Engineer: The target is the Holliday junction resolvase RecU from Burkholderia: MSIVWKDAESEFESFFAPFGKRAHVQRLTDTAYVRGSTGRAASFKDAQPSDYIITLEGTTFYAEVKSTQSEPSFPFSMIKKSQWAAARMVTAAGGHYRFYIRRETTKRWYVVPAVVFITHTAKSIRWHEIDGYLI

The starting binder is a nanobody, numbered sequentially: QVQLVESGGGLVQAEGSLRLSCLVSGDIPSNSSKGWYRQAPGKQREFVARIDSTGSIKYADSVRGRFTISKDNSKKTLYLQMGSLQPEDTAVYYCRLAFVPEYWGQGTQVTVSS

Folding the sequences together gives this model.
Amino acid sequence: MSIVWKDAESEFESFFAPFGKRAHVQRLTDTAYVRGSTGRAASFKDAQPSDYIITLEGTTFYAEVKSTQSEPSFPFSMIKKSQWAAARMVTAAGGHYRFYIRRETTKRWYVVPAVVFITHTAKSIRWHEIDGYLI
Amino acid sequence: QVQLVESGGGLVQAEGSLRLSCLVSGDIPSNSSKGWYRQAPGKQREFVARIDSTGSIKYADSVRGRFTISKDNSKKTLYLQMGSLQPEDTAVYYCRLAFVPEYWGQGTQVTVSS
Repeated sequence: MSIVWKDAESEFESFFAPFGKRAHVQRLTDTAYVRGSTGRAASFKDAQPSDYIITLEGTTFYAEVKSTQSEPSFPFSMIKKSQWAAARMVTAAGGHYRFYIRRETTKRWYVVPAVVFITHTAKSIRWHEIDGYLI
Repeated sequence: QVQLVESGGGLVQAEGSLRLSCLVSGDIPSNSSKGWYRQAPGKQREFVARIDSTGSIKYADSVRGRFTISKDNSKKTLYLQMGSLQPEDTAVYYCRLAFVPEYWGQGTQVTVSS
């Protein structure tokens, strides 16, 4: 690949562009707007379940995008409490929650079902342990 | 629309062999990552083997030396040659394709009798 994107989220979104209307990529935000007669917005601490909700050719899933320079492991400290909670609840309900991780030292992506992280007992996961999900 | 269709599963005696196929239809990058995963009853889906976008192959430790992953790009088909099968290999085997967008097949049952 001759193009290297600086921003992992921009590169992530770019992979869906060729699908046109067959993909809907919805970015989620942590800020909620509270209506006021003065026009002032009040932000709430409403943690979102993931960075994105994506529908691709009829399948809808939560997508959490991370990137890190960390070696030899991906540190679970990068995953917010709200994201862990959502990953567990969605997975338990039979839904789809996926982690999309760019390893910054290689610029390569791992696409990892949440259950892989949920069932891992350490505070981090070595890159070689998720090598089966390297793309 | 992308579809993955697995075939080649079935019932086989221990120490036997099977060859699974995964036919890919639709427009996808030729350098997408391709792999096999399996799920036994009551267990989590687990990695079996994959060919990444660079052509590098990785096997799970439990199957290394017994299973061989390969592909035929002209037929848009991914293969898993399974040898020396044991009852512990009994599972639904799924084909996966990923290039950030991710696709799974419906699965094919492999049952290994003792």

Analyst: All structures and binding outcomes here are computed, not measured.

Engineer: Suppose someone swapped in F99->Y, in the binder's CDR3. Would that be an upgrade for binding?

Analyst: Yes, a large predicted upgrade, and this mutant becomes the incumbent. Phenylalanine rests against the target's F19, whereas tyrosine, with its added hydroxyl, only grazes F15, F19 and I135. Those light contacts don't explain the gain.

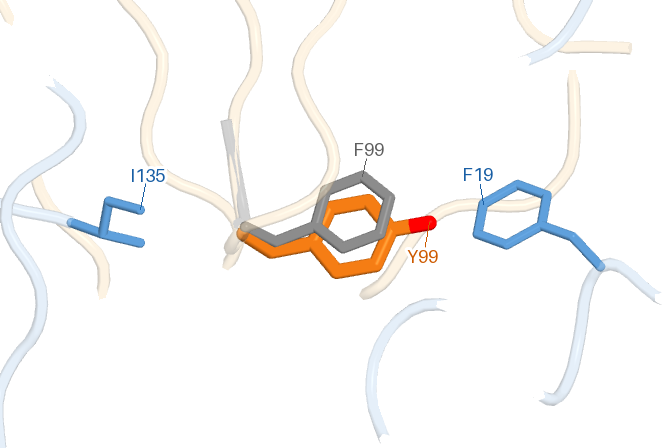
F99->Y near the target's F19 and I135, with the old side chain gray, the new one orange and target residues blue. Only one of the repeated predictions is pictured each time, with dashes for its possible hydrogen bonds; the text goes by what most predictions agree on, which may be fewer bonds.

Engineer: Does P101->I in CDR3 reduce binding to the target?

Analyst: Yes, the prediction falls sharply. Proline lies against the target's helical F15, F16 and F19, while isoleucine meets strand residues L56, F61 and R98. Framework contacts with the target's E57, V115 and Y133 go too. Removing the rigid proline may reseat the loop unfavorably in this background.

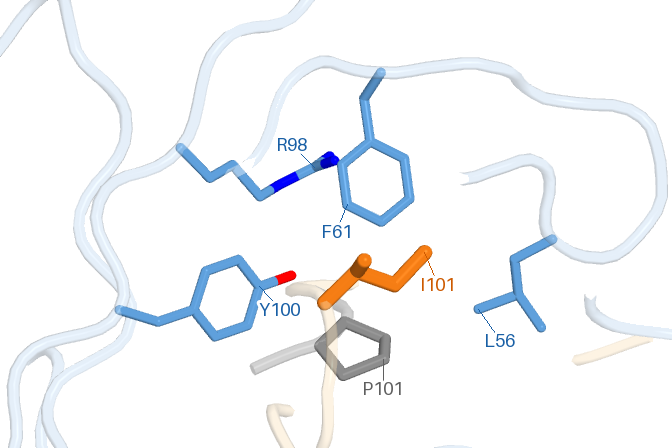
P101->I by the target's L56, F61, R98 and Y100, with the old binder overlaid on the new pose.

Engineer: Could you help me understand the effect of D52->Y, in CDR2, on how well the binder recognises the target?

Analyst: Predicted recognition suffers badly. Aspartate forms a salt bridge with the target's R108. Tyrosine trades that for a hydrogen bond to the D131 backbone and contact with L134, while the binder's Y37 loses hold of G132 and Y133. The exchange apparently doesn't pay here.

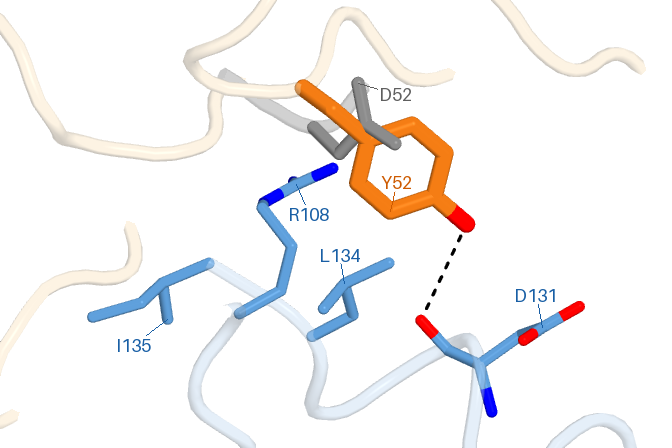
D52->Y among the target's R108, D131, L134 and I135.

Engineer: Say whether combining S33->P, T54->D, A98->L and Y99->I raises binding.

Analyst: It doesn't; it lowers predicted binding greatly, and no reliable pose emerges. The binder's S33, in CDR1, hydrogen-bonds to the target's L134 backbone, and proline has no donor to offer. The other three original residues make only light contacts, but no single mutation can be blamed.

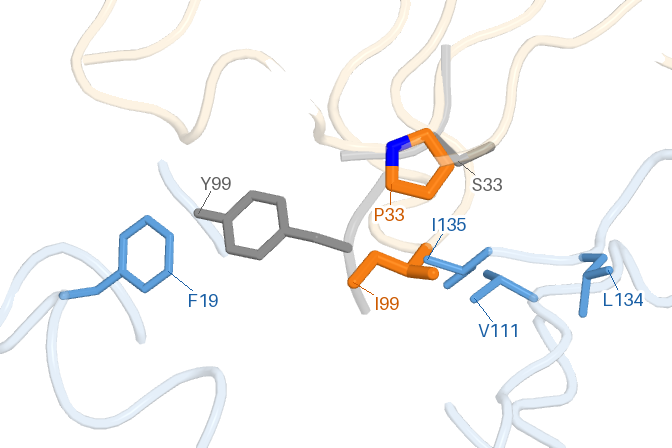
Y99->I and S33->P, placed on the earlier pose, near the target's F19, V111, L134 and I135.

Engineer: Is A98->L alone, in CDR3, deleterious to binding of the target?

Analyst: Yes, strongly so in the prediction. Alanine brushes the target's I135, but leucine finds no stable contact. The pose shifts, and the binder's Y37 again loses G132 and Y133. This arrangement may not accommodate the extra bulk.

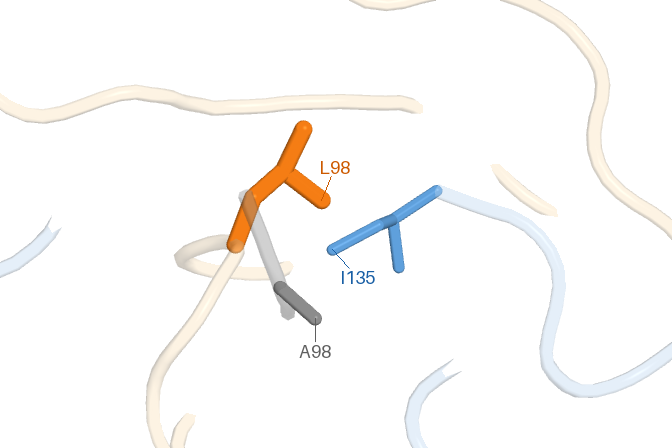
A98->L beside the target's I135.

Engineer: After S33->T, K58->A, Y99->F and P101->V, how well does this binder bind?

Analyst: Probably far less well than the incumbent. Threonine keeps the bond to the target's L134 backbone, and phenylalanine returns to F19. Alanine nearly loses lysine's contact with D131, and valine leaves the helix for L56 and F61. Their individual effects can't be separated.

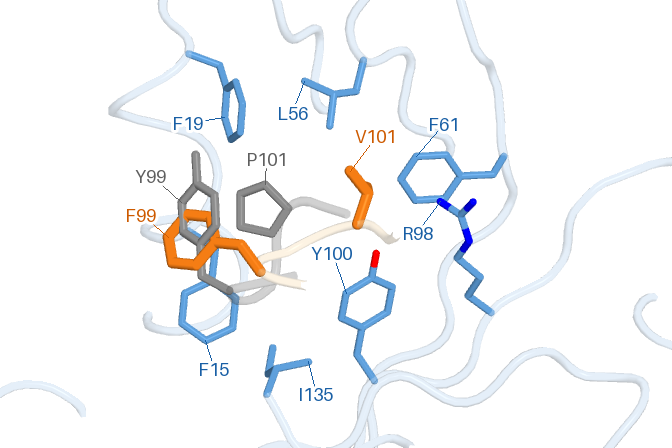
P101->V and Y99->F amid the target's F15, F19, L56, F61 and I135.

Engineer: Suppose we take D52->T. Is that an upgrade?

Analyst: No, a steep predicted downgrade, with no dependable pose. Threonine is uncharged and cannot keep the salt bridge to the target's R108. Taken with the tyrosine result, this suggests the incumbent relies on that charge pair.

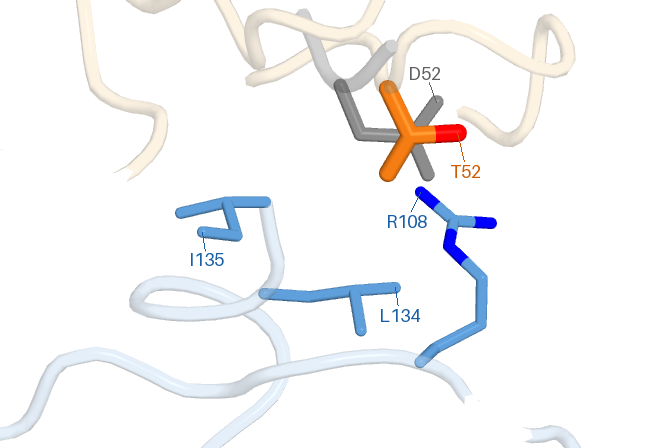
D52->T near the target's R108, L134 and I135.

Engineer: Do S53->F, Y99->F, V100->A and P101->W together reduce binding?

Analyst: Yes, predicted binding drops heavily, and the pose is uncertain. The binder's S53 hydrogen-bonds to the target's R108 and I135 backbone, which a phenylalanine side chain cannot do. Its V100 nestles among the target's F12, F15, F16, Y100, W109 and I135, a hydrophobic patch alanine would fill poorly. Either change could matter, as could the bulky tryptophan.

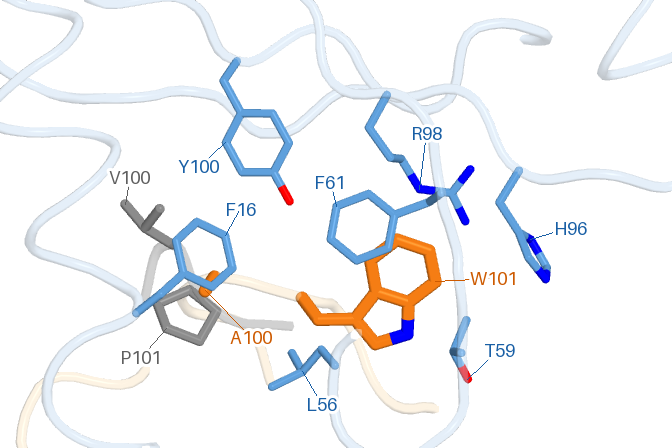
V100->A and P101->W with the target's F16, L56, F61, R98 and Y100.

Engineer: I wonder how P101->V by itself affects recognition.

Analyst: Recognition is predicted to suffer greatly. Like isoleucine, valine trades the target's helical phenylalanines for L56, F61 and R98, and the same framework contacts disappear. Proline seems to suit this incumbent's loop better than either branched residue.

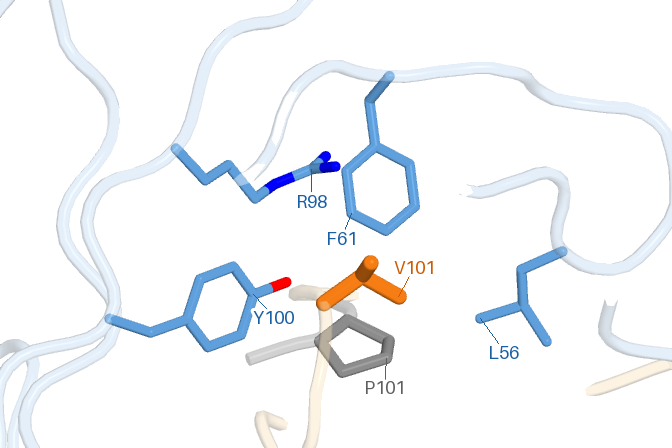
P101->V facing the target's L56, F61, R98 and Y100, with the old binder overlaid on the new pose.

Engineer: Say whether Y103->W, at the end of CDR3, raises binding.

Analyst: It does, by prediction, and this mutant is the new incumbent. Tryptophan keeps tyrosine's contact with the target's L56 and a hydrogen bond to E57, and also reaches F19. The binder's Q1 and V2 gain hydrogen bonds with E57, although V100 loses F16. The larger ring plausibly covers more hydrophobic surface while still offering a donor.

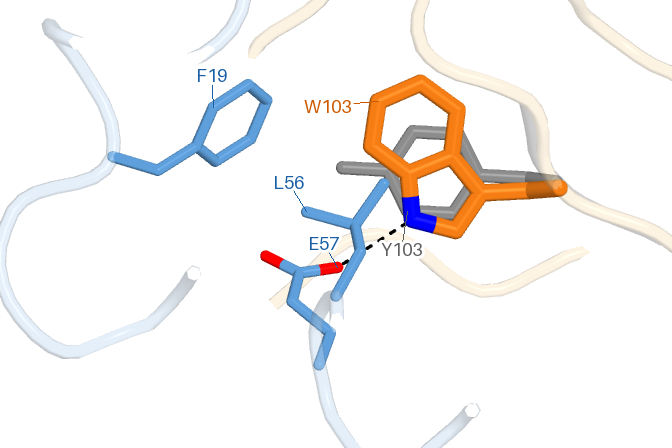
Y103->W beside the target's F19, L56 and E57.

Engineer: Is the set T54->D, A98->V, V100->R and W103->V deleterious?

Analyst: Yes, severely in the prediction, leaving no trustworthy pose. Arginine puts a charge where valine meets the target's aromatic cluster, and valine at 103 gives up tryptophan's ring and its bond to E57. Both are plausible causes, but neither is isolated.

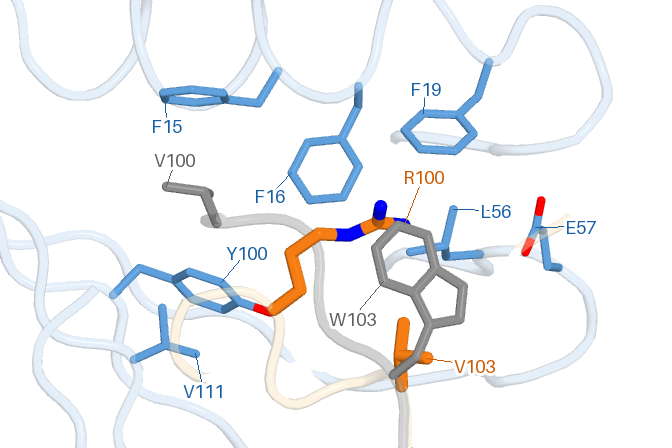
V100->R and W103->V, placed on the earlier pose, near the target's F15, F19, L56, E57 and Y100.

Engineer: After D52->Y, A98->L, Y99->F and P101->I, how well does it bind?

Analyst: Probably better than before, so the incumbent takes all four. The pose shifts. Leucine now fits against the target's V111, Y133 and I135, phenylalanine sits more firmly on F15, F19 and I135, and isoleucine moves to L56, F61 and R98. Tyrosine replaces the R108 salt bridge with a bond to the D131 backbone and contact with L134.

Three of these mutations fare far worse alone, before W103 is present. They may support one another in the shifted pose, but none earns individual credit.

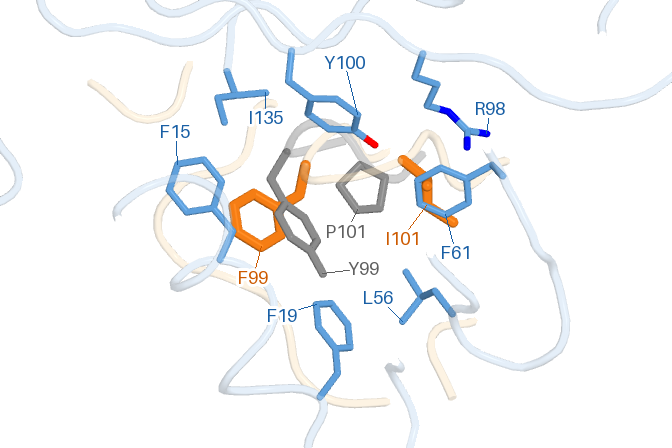
P101->I and Y99->F by the target's F15, F19, L56, F61 and I135, with the old binder overlaid on the new pose.

Engineer: Suppose someone swapped in D27->W, R96->S, V100->S and I101->E. An upgrade?

Analyst: No, a major predicted downgrade. Tryptophan reaches the target's P18 and F19, and glutamate forms a salt bridge with its R98. However, the binder loses R96's bond to the G132 backbone, V100's contacts with the helical phenylalanines, and I101's with L56 and F61. The gains apparently cannot offset those losses.

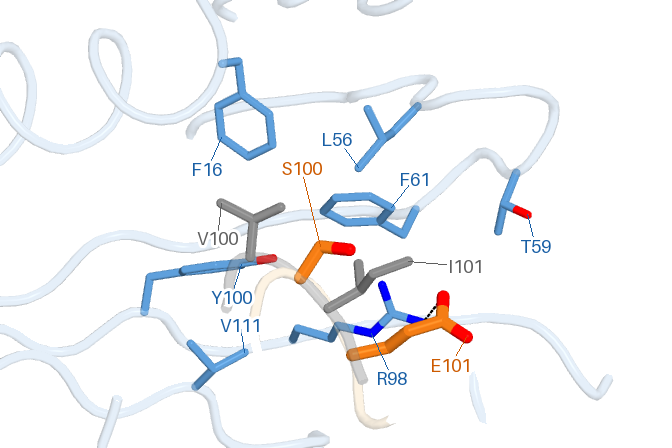
V100->S and I101->E among the target's F16, L56, F61, R98 and Y100.

Engineer: Do N31->Y, S53->Q, L98->F and F99->L reduce binding?

Analyst: Yes, predicted binding declines. Position 31 loses the target's I135, while glutamine keeps a bond to that residue's backbone. Phenylalanine at 98 adds L134, but leucine at 99 gives up F15 and F19. Losing that aromatic contact may contribute, though the mutations come together.

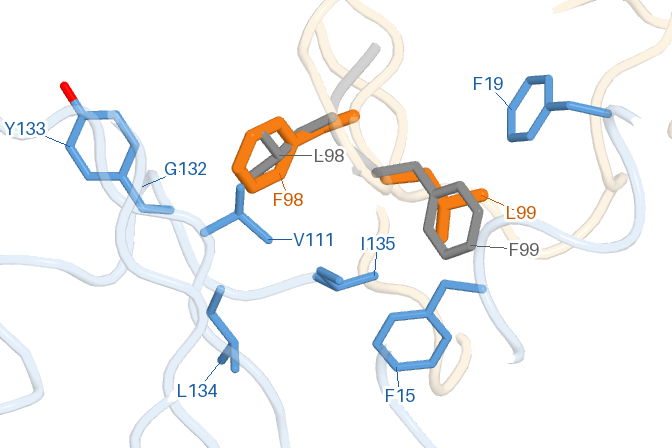
L98->F and F99->L near the target's F15, F19, V111, Y133, L134 and I135.

Engineer: Help me understand what S33->T, Y52->F, R96->Y and F99->W do to recognition.

Analyst: Modelled recognition suffers considerably. Threonine and tryptophan preserve their predecessors' contacts. Phenylalanine lacks tyrosine's hydroxyl and loses the bond to the target's D131 backbone, and position 96 loses its bond to G132. Those missing bonds are a plausible, unproven cause.

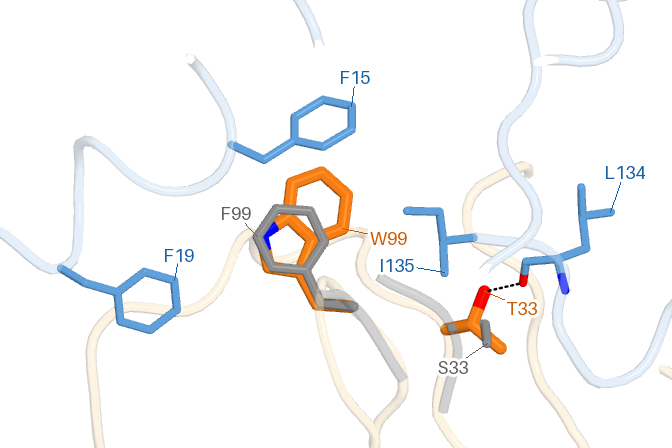
F99->W and S33->T by the target's F15, F19, L134 and I135.

Engineer: Which design is best overall?

Analyst: The incumbent carrying D52->Y, A98->L, P101->I and Y103->W, with position 99 back to phenylalanine. Its predicted binding is far better than the start's, and its modelled interface is confident.

Its sequence is: QVQLVESGGGLVQAEGSLRLSCLVSGDIPSNSSKGWYRQAPGKQREFVARIYSTGSIKYADSVRGRFTISKDNSKKTLYLQMGSLQPEDTAVYYCRLLFVIEWWGQGTQVTVSS

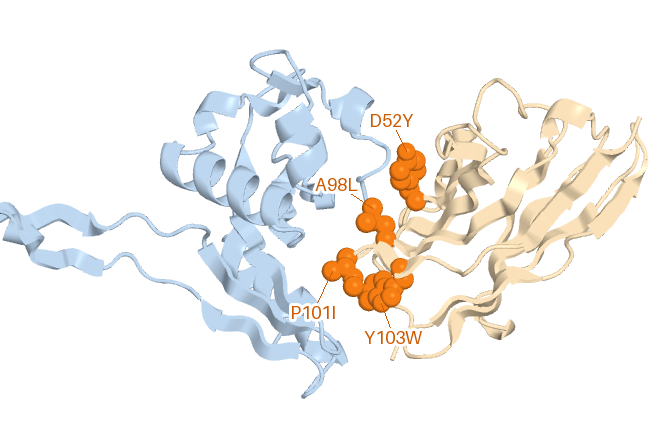
The final complex, with the target pale blue, the binder pale orange and side chains differing from the start as orange spheres.

Engineer: What does this target want from a binder?

Analyst: The predictions favor a hydrophobic CDR3. The binder's L98 meets the target's V111, Y133 and I135, an aromatic ring at 99 and valine at 100 cover the helix around F15 and F19, and I101 meets L56 and F61. Tryptophan at 103, spanning F19 and L56, has support from a single mutation.

They also favor polar partners for the target's C-terminal loop: the binder's S33, Y52, S53 and R96 hydrogen-bond to its backbone, and K58 pairs with D131.

Mutants that put small, polar or charged residues at binder position 100, or remove those hydrogen bonds, fare poorly, though always alongside other mutations. The predictions also discourage introducing Y52, L98 or I101 singly. Each is favored only in combination, with F99 and W103 present.